The target is a MaoC like domain-containing protein.

Target sequence: MLLGKTHKLGRKLEEISVGEKLSLTERIEDRDLLLYLGLTNDANPLYIQHDYASQTVYKKPIVPSIMLTGIITTAVSKYLPGPGSYIMKQEINFLKPVYHYATIQFLFEVTEINNDDQTVTIYVEAFDEIEERVLLANVLVSPPQII

Starting minibinder sequence: GRRRPIIMDLTGASPKARAAAVAQAEDADGNDSYLYDEETNILYIVDSDDGNEEEDRAALEEMKAAR

Computed backbone of the complex, before any changes:
């Protein structure tokens, strides 16, 4: 990351309001799985082995849930609050498996500002192409702050 | 992943929060990779580091024309 002008960091707590919403859409591609495996060494056969997955109720390999979480954390790091944010806690329920090449819509909403703790709570839902919810989450974030 | 404009709905935000969000979206080199609709308080952002910049900007221009 390169240092730039005064706007390269994300928003401070006082620059964020309850009720702000962010929407983004991602298509899940197999290339990202290779990067995930290389980073984590998570070779769970459910993610990578068609022979195994075909014998399960899932019928074919599924997207690792952590990859979906990465989309959430990237949105926090880039947009809401943006660069310099620290994620303190995530509570995530994975409601439905996601398959490769699915297009997933993520909806974010700021639901709480805690001035005592200097934190923002962001509620997240994600939906598949038939508008069924695939996850929901609450993310506790400390916005960027420097002296 | 396939990229599309990011949509930030700032209807519930304070004037200070709106200004900060728009400033954050502005490219430091003056490249106009966002559109802010002051009537609706919706901020549209194109992420230029995805390699699909031409398609993303076309989508942004369509959104500008639609308002």
């Amino acid at each position: 990351m390169l240092l730039g002008k005064t706007h390269k960091l994300g928003r401070k707590l006082e620059e964020i309001s309850v009720g702000e919403k962010l929407s983004l859409t991602e298509r899940i591609e197999d290339r990202d799985l290779l990067l995930y495996l290389g980073l984590t060494n998570d070779a769970n056969p459910l993610y990578i082995q068609h022979d195994y997955a075909s014998q399960t109720v899932y019928k074919k390999p599924i997207v690792p849930s952590i990859m979906l979480t990465g989309i959430i954390t990237t949105a926090v790091s880039k947009y809401l609050p943006g660069p310099g944010s620290y994620i303190m806690k995530q509570e995530i329920n994975f409601l439905k498996p996601v398959y490769h090449y699915a297009t997933i819509q993520f909806l974010f909403e700021v639901t709480e500002i805690n001035n005592d703790d200097q934190t923002v709570t962001i509620y997240v839902e994600a939906f598949d192409e038939i508008e069924e919810r695939v996850l929901l989450a609450n993310v506790l974030v400390s916005p960027p702050q420097i002296i | 992943g396939r990229r599309r404009p990011i949509i930030m709905d700032l209807t519930g935000a304070s004037p200070k929060a709106r200004a900060a969000a728009v400033a954050q979206a502005e490219d430091a080199d003056g490249n106009d990779s966002y559109l802010y609709d002051e009537e609706t308080n919706i901020l549209y952002i194109v992420d230029s580091d995805d390699g699909n910049e031409e398609e993303d900007r076309a989508a942004l221009e369509e959104m500008k024309a639609a308002r």

All structures and binding outcomes here are computational predictions, and none comes from an experiment.

Trial 1 makes the binder edit A17->L, and the result is far inferior by the score to the starting design, which serves as the baseline. In the binder's first helix, A17 rests against target I16 while its backbone hydrogen-bonds to target R11. With leucine, the binder cannot be placed reliably on the target, so there are no new contacts to examine. The helix probably lies too close to the target here to accommodate a bulky side chain.

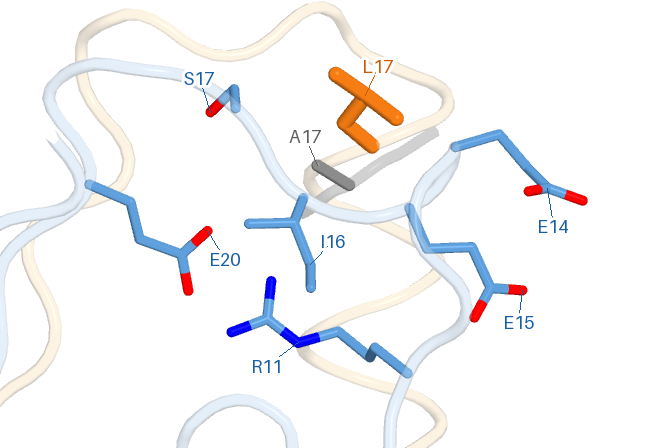
A17->L is shown with the old side chain in gray, the new one in orange, and target residues including R11, E15, I16 and S17 in blue. Dashes in these pictures mark polar contacts in a single prediction; only those that persist from model to model count as bonds in the text.

Trial 2, Q24->S, is level with the baseline by the score. From farther along the same helix, Q24 hydrogen-bonds to the backbone of target K78 and P81. The shorter serine gives up those bonds and only grazes the target loop from K8 to R11, which suggests that they add little net benefit. Q24 stays.

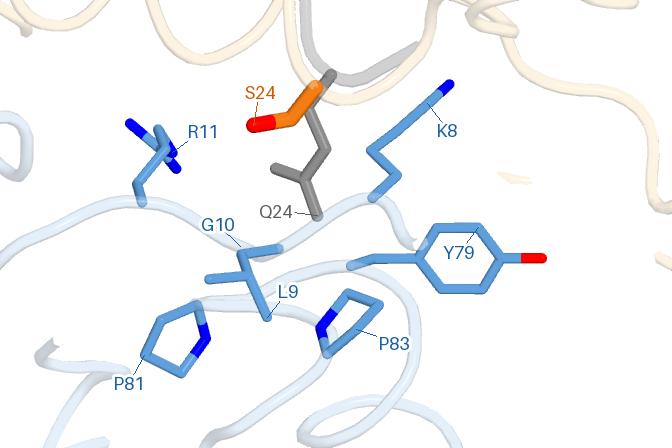
Q24->S is shown with target K8 to R11, Y79, P81 and P83.

In trial 3, A20->N is inferior by the score. Both alanine and asparagine at this helix position lie against target R11 and E15, so the contacts do not explain the drop. One possibility is that the amide sheds water without gaining hydrogen bonds in return.

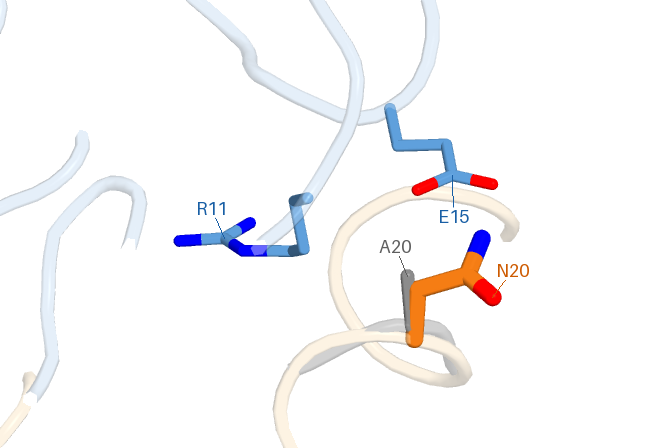
A20->N is shown beside target R11 and E15.

Trial 4 introduces A21->D, which the score rates far inferior to the baseline. Like alanine, aspartate sits on the helix against target R11, but it forms no salt bridge despite the opposite charges. The binder shifts: L10 leaves target E20, and A17 and Q24 lose their hydrogen bonds to target R11 and P81. Binder R2 and R4 gain salt bridges to target D32 and E26, with R2 also nearing the positive target R31, but these apparently cannot make up for an unseated helix.

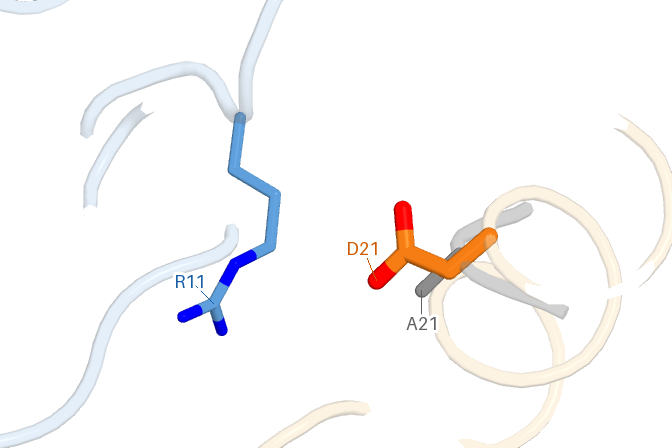
A21->D is shown with target R11, the old binder laid onto the new pose.

Trial 5, I45->V, leaves the score about unchanged. I45, in the binder's third strand, touches target Y79. Valine is one carbon smaller and makes no lasting target contact, and binder M8 also loses touch with Y79. These hydrophobic contacts seem dispensable, though the baseline keeps I45.

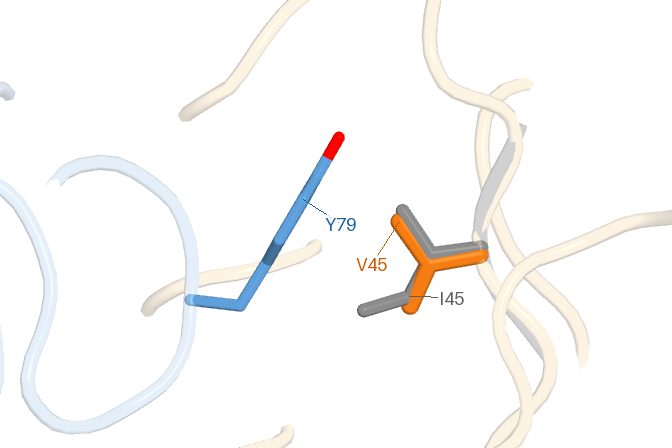
I45->V is shown beside target Y79.

With A21->W, trial 6 is far inferior by the score. Alanine fits against target R11, whereas the tryptophan variant yields no trustworthy bound arrangement. Since both a small acid and a large aromatic ring fare badly, the likely constraint is space between the helix and the target loop.

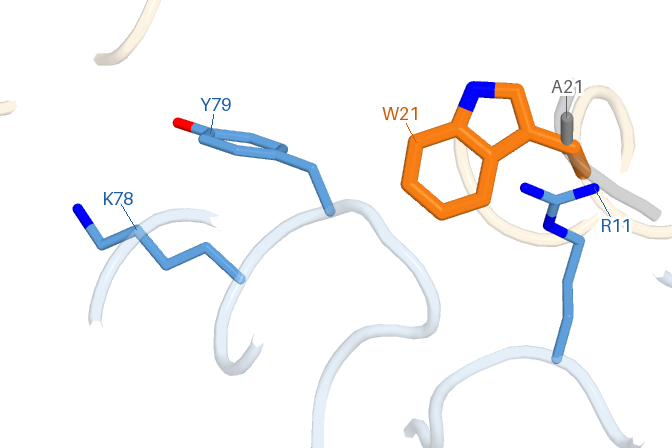
A21->W is shown with target R11, K78 and Y79.

Trial 7 makes the edit D27->N and is superior by the score. D27, in the first helix, has no persistent partner on the target, while the neutral asparagine settles against target K8. Elsewhere, binder R4 gains a salt bridge to target E26 and binder R2 approaches the like-charged target R31. Binder M8 leaves target Y79, and binder D49 loses its salt bridge to target K78. The benefit may come from this overall adjustment as much as from the local contact. The D27->N design becomes the baseline.

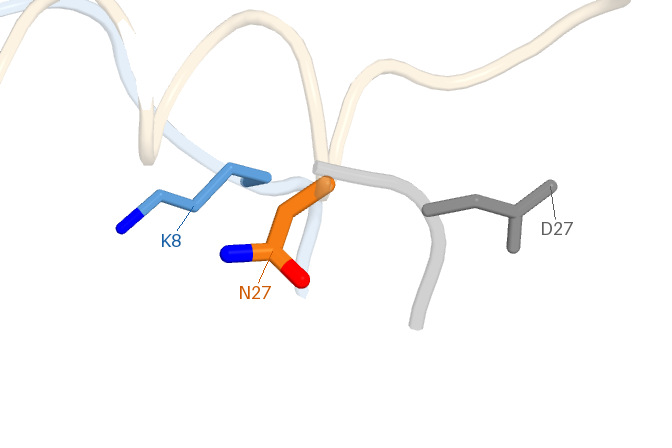
D27->N is shown with target K8, the old binder laid onto the new pose.

In trial 8, A21->L is far inferior by the score to this new baseline. Leucine still touches target R11, but the backbone of binder A17 loses its hydrogen bond to that residue. New contacts from A17 to target E15 and from binder D32 to target Y79 do not rescue the design. Leucine is comfortable in helices, so size is again the simplest explanation: all the replacements for A21 are larger than alanine.

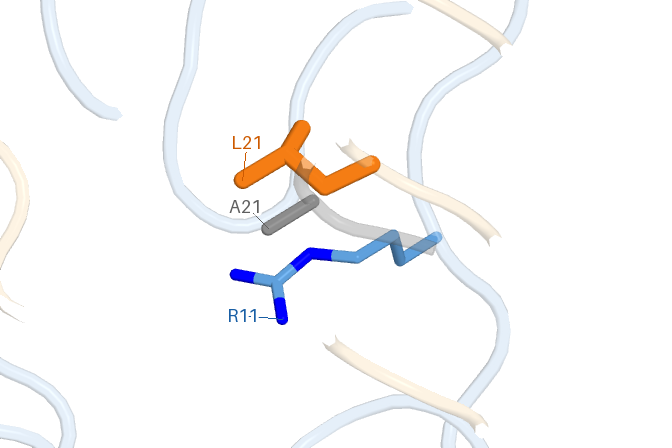
A21->L is shown beside target R11.

Trial 9 combines P5->M/A20->Q/Q24->Y, and the score places it far inferior to the baseline. In the first strand, methionine only brushes target S23 to T25, as proline does. Q20 keeps alanine's contacts with target R11 and E15, and Y24 trades a hydrogen bond to the target P81 backbone for contact with target K8 and P83. Binder A17 moves from target R11 and I16 to E15, while binder L10 leaves target E20. Added bulk may displace the helix, but no single edit can be blamed.

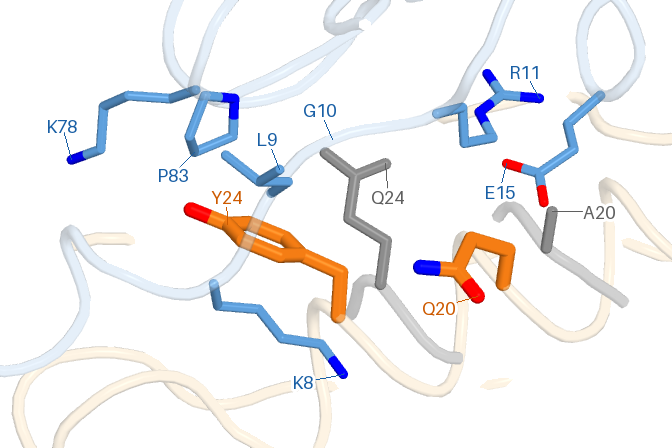
Q24->Y and A20->Q are shown with target K8 to R11, E15, K78 and P83.

Trial 10, I7->V, is comparable to the baseline by the score. Either residue pairs the binder's first strand with target S23 through a hydrogen bond between backbones. That bond needs no particular side chain, and both of these branched residues suit a strand, which probably explains the tolerance. I7 is retained.

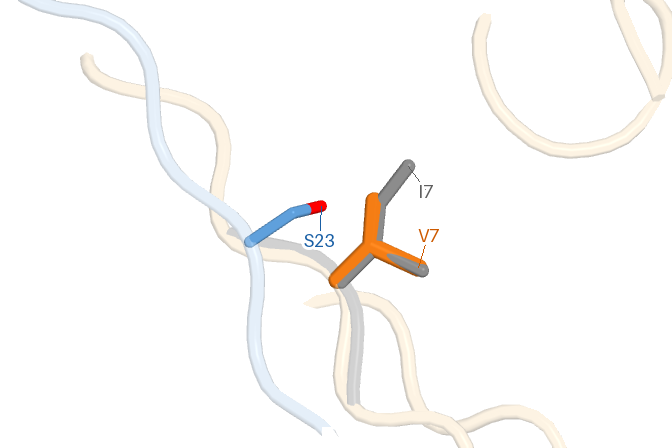
I7->V is shown beside target S23.

The edit in trial 11 is A23->R, and the score hardly moves. A23, in the first helix, makes no stable target contact, while arginine reaches target E15 and forms a salt bridge. The attraction may be offset by the cost of displacing water and restraining a flexible side chain. The baseline is unchanged.

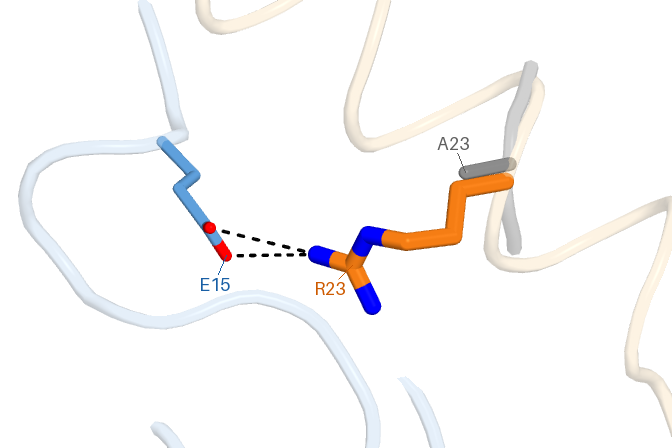
A23->R is shown beside target E15.

Trial 12 tests I6->V, which is on a par with the baseline by the score. From the first strand, both side chains nestle against target L22 and Y79. Valine appears to cover enough of this hydrophobic patch, but offers no advantage and is not carried forward.

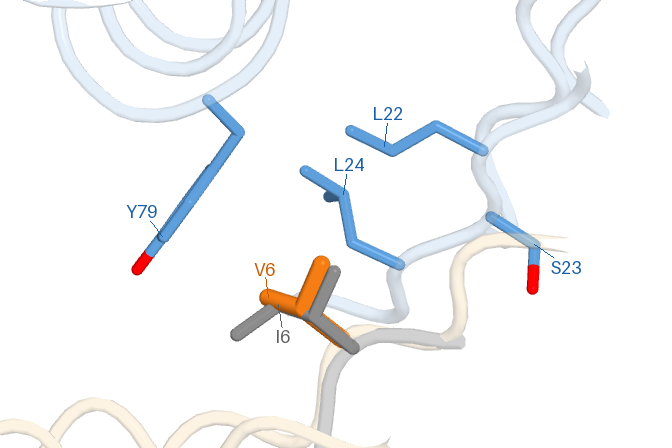
I6->V is shown with target L22, S23, L24 and Y79.

Trial 13 combines A17->S/A23->R/D32->I, and the score places it superior to the baseline. Binder S17 keeps the contact with target I16. In place of alanine's backbone bond to target R11, it hydrogen-bonds to the backbone of target E15 and I16 and to target S17. A hydroxyl adds little bulk, so it plausibly fits where leucine does not. R23 again pairs with target E15, and I32, in the second strand, only skims target Y79, as the aspartate does. Binder Q24 gains contact with target G10, while binder N27 and I45 leave target K8 and Y79, respectively.

Because A23->R alone makes little difference, the serine's bonds are an appealing explanation, but neither A17->S nor D32->I is tested separately. All three edits enter the baseline.

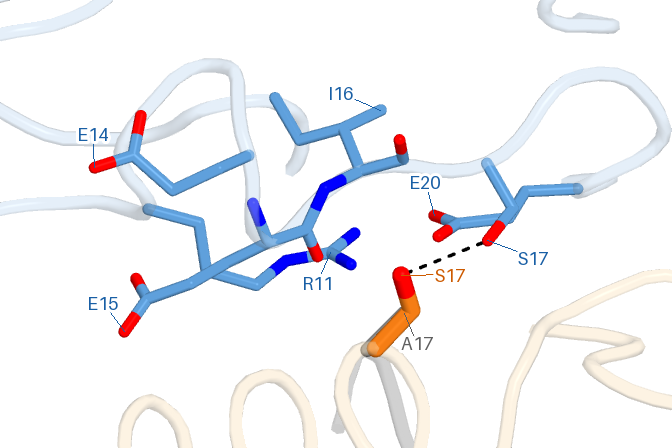
A17->S is shown with target residues including R11, E15, I16 and S17.

In trial 14, Q24->D is about equal to the updated baseline by the score. Both residues touch target G10, but glutamine hydrogen-bonds to the backbone of target Y79 and P81, and the shorter aspartate to that of target R11. Together with the serine variant, this suggests that several modestly sized polar residues can serve here. Q24 remains.

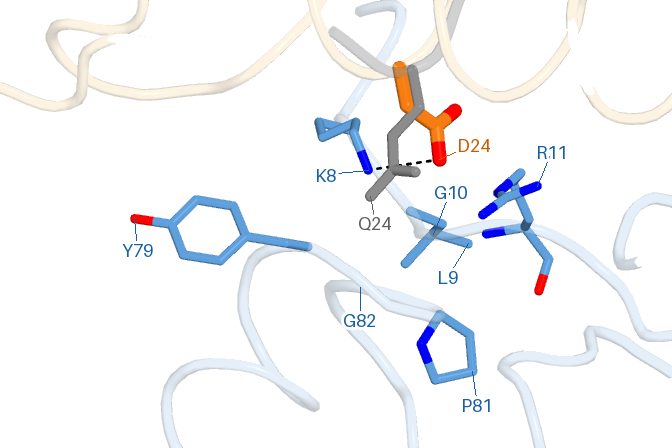
Q24->D is shown with target residues including G10, R11, Y79 and P81.

Trial 15, R2->H, makes no appreciable difference to the score. In the binder's N-terminal loop, R2 forms salt bridges with target E26, E29 and D32, but lies near the positive target R31. Histidine exchanges those bridges for a hydrogen bond to R31, and binder R4 comes close to the like-charged target K78. Lost attraction and relieved repulsion may roughly cancel, or this chain end may contribute little. The baseline keeps R2.

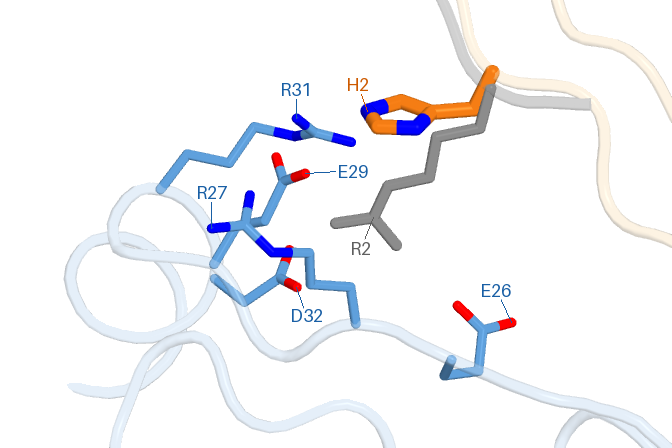
R2->H is shown with target E26, R27, E29, R31 and D32.

Trial 16 joins I7->T/G12->A/N41->G and roughly matches the baseline by the score. Threonine preserves the backbone pairing with target S23, as valine does. In the loop before the first helix, A12 rests on target G19, where glycine makes only a glancing contact. Position 41, in the third strand, has no regular target partner with either residue. Small opposing effects cannot be excluded, and none of the edits is kept.

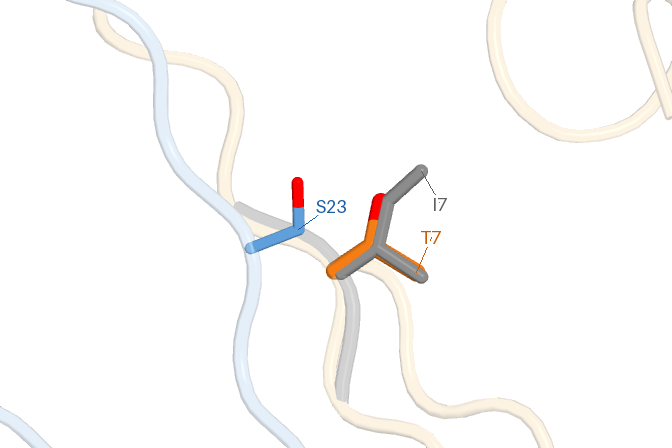
I7->T is shown beside target S23.

Trial 17 makes the edit A13->K, which is far inferior by the score. A13, in the loop leading into the first helix, lies against target E20, and lysine extends that contact to target S17 and G19. However, binder S14 loses its hydrogen bonds to target S17, and binder S17 loses its bond to the target I16 backbone. Binder Q24 gains a hydrogen bond to target R11 and binder N27 touches target K8, without making up the loss. The long side chain seems to pry apart a closely fitted polar network.

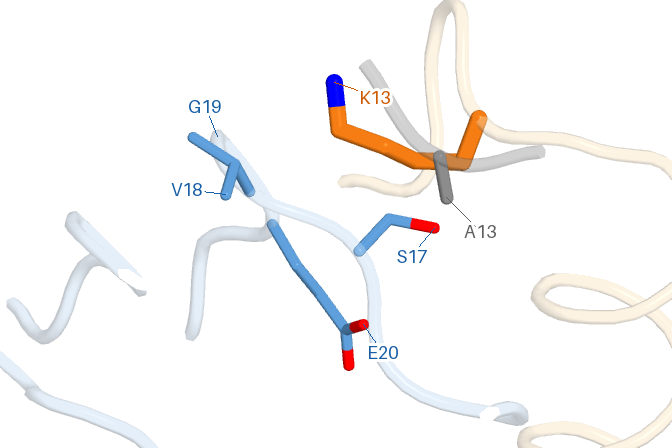
A13->K is shown with target S17, V18, G19 and E20.

The best design overall is the one from trial 13, carrying A17->S/A23->R/D27->N/D32->I. It is far superior to the start by the score, and its interface is predicted with confidence.

Final minibinder sequence: GRRRPIIMDLTGASPKSRAAAVRQAENADGNISYLYDEETNILYIVDSDDGNEEEDRAALEEMKAAR

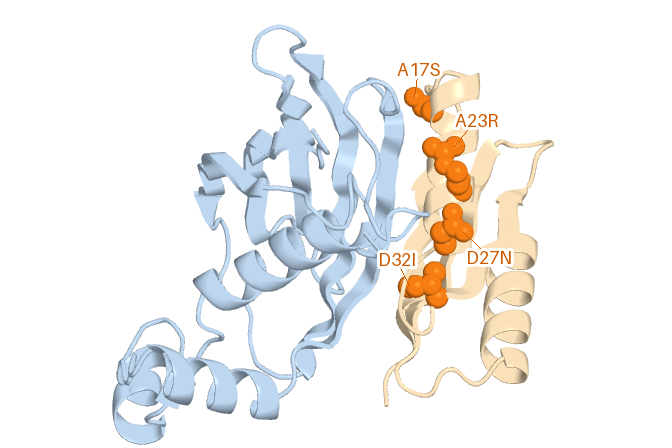
The final complex is shown with the target in pale blue, the binder in pale orange, and the side chains that differ from the start as orange spheres.

Against this target, the predictions favor a binder that pairs a strand with target K21 to S23 and lays a helix closely along the neighboring loop. Binder I7 and D9 supply the backbone pairing, with valine or threonine also tolerated at position 7. Binder I6 and M8 provide hydrophobic cover for target L22, and either isoleucine or valine at position 6 also reaches target Y79. Binder D47 engages target K78 and Y79 in both the starting and final designs, although no trial tests its importance.

The strongest predicted preference is for small side chains where the binder's loop and helix meet target R11 to E20: alanine at 13, 20 and 21, and alanine or, as in the best design, a hydrogen-bonding serine at 17. Neutral asparagine is favored over aspartate at binder position 27, while position 24 accepts glutamine, serine or aspartate. Salt bridges from binder positions 2 and 23 appear to do little for predicted binding on their own. Above all, the predictions favor avoiding extra bulk at binder positions 13, 17, 20 and 21, even when a larger residue offers more contact or a complementary charge.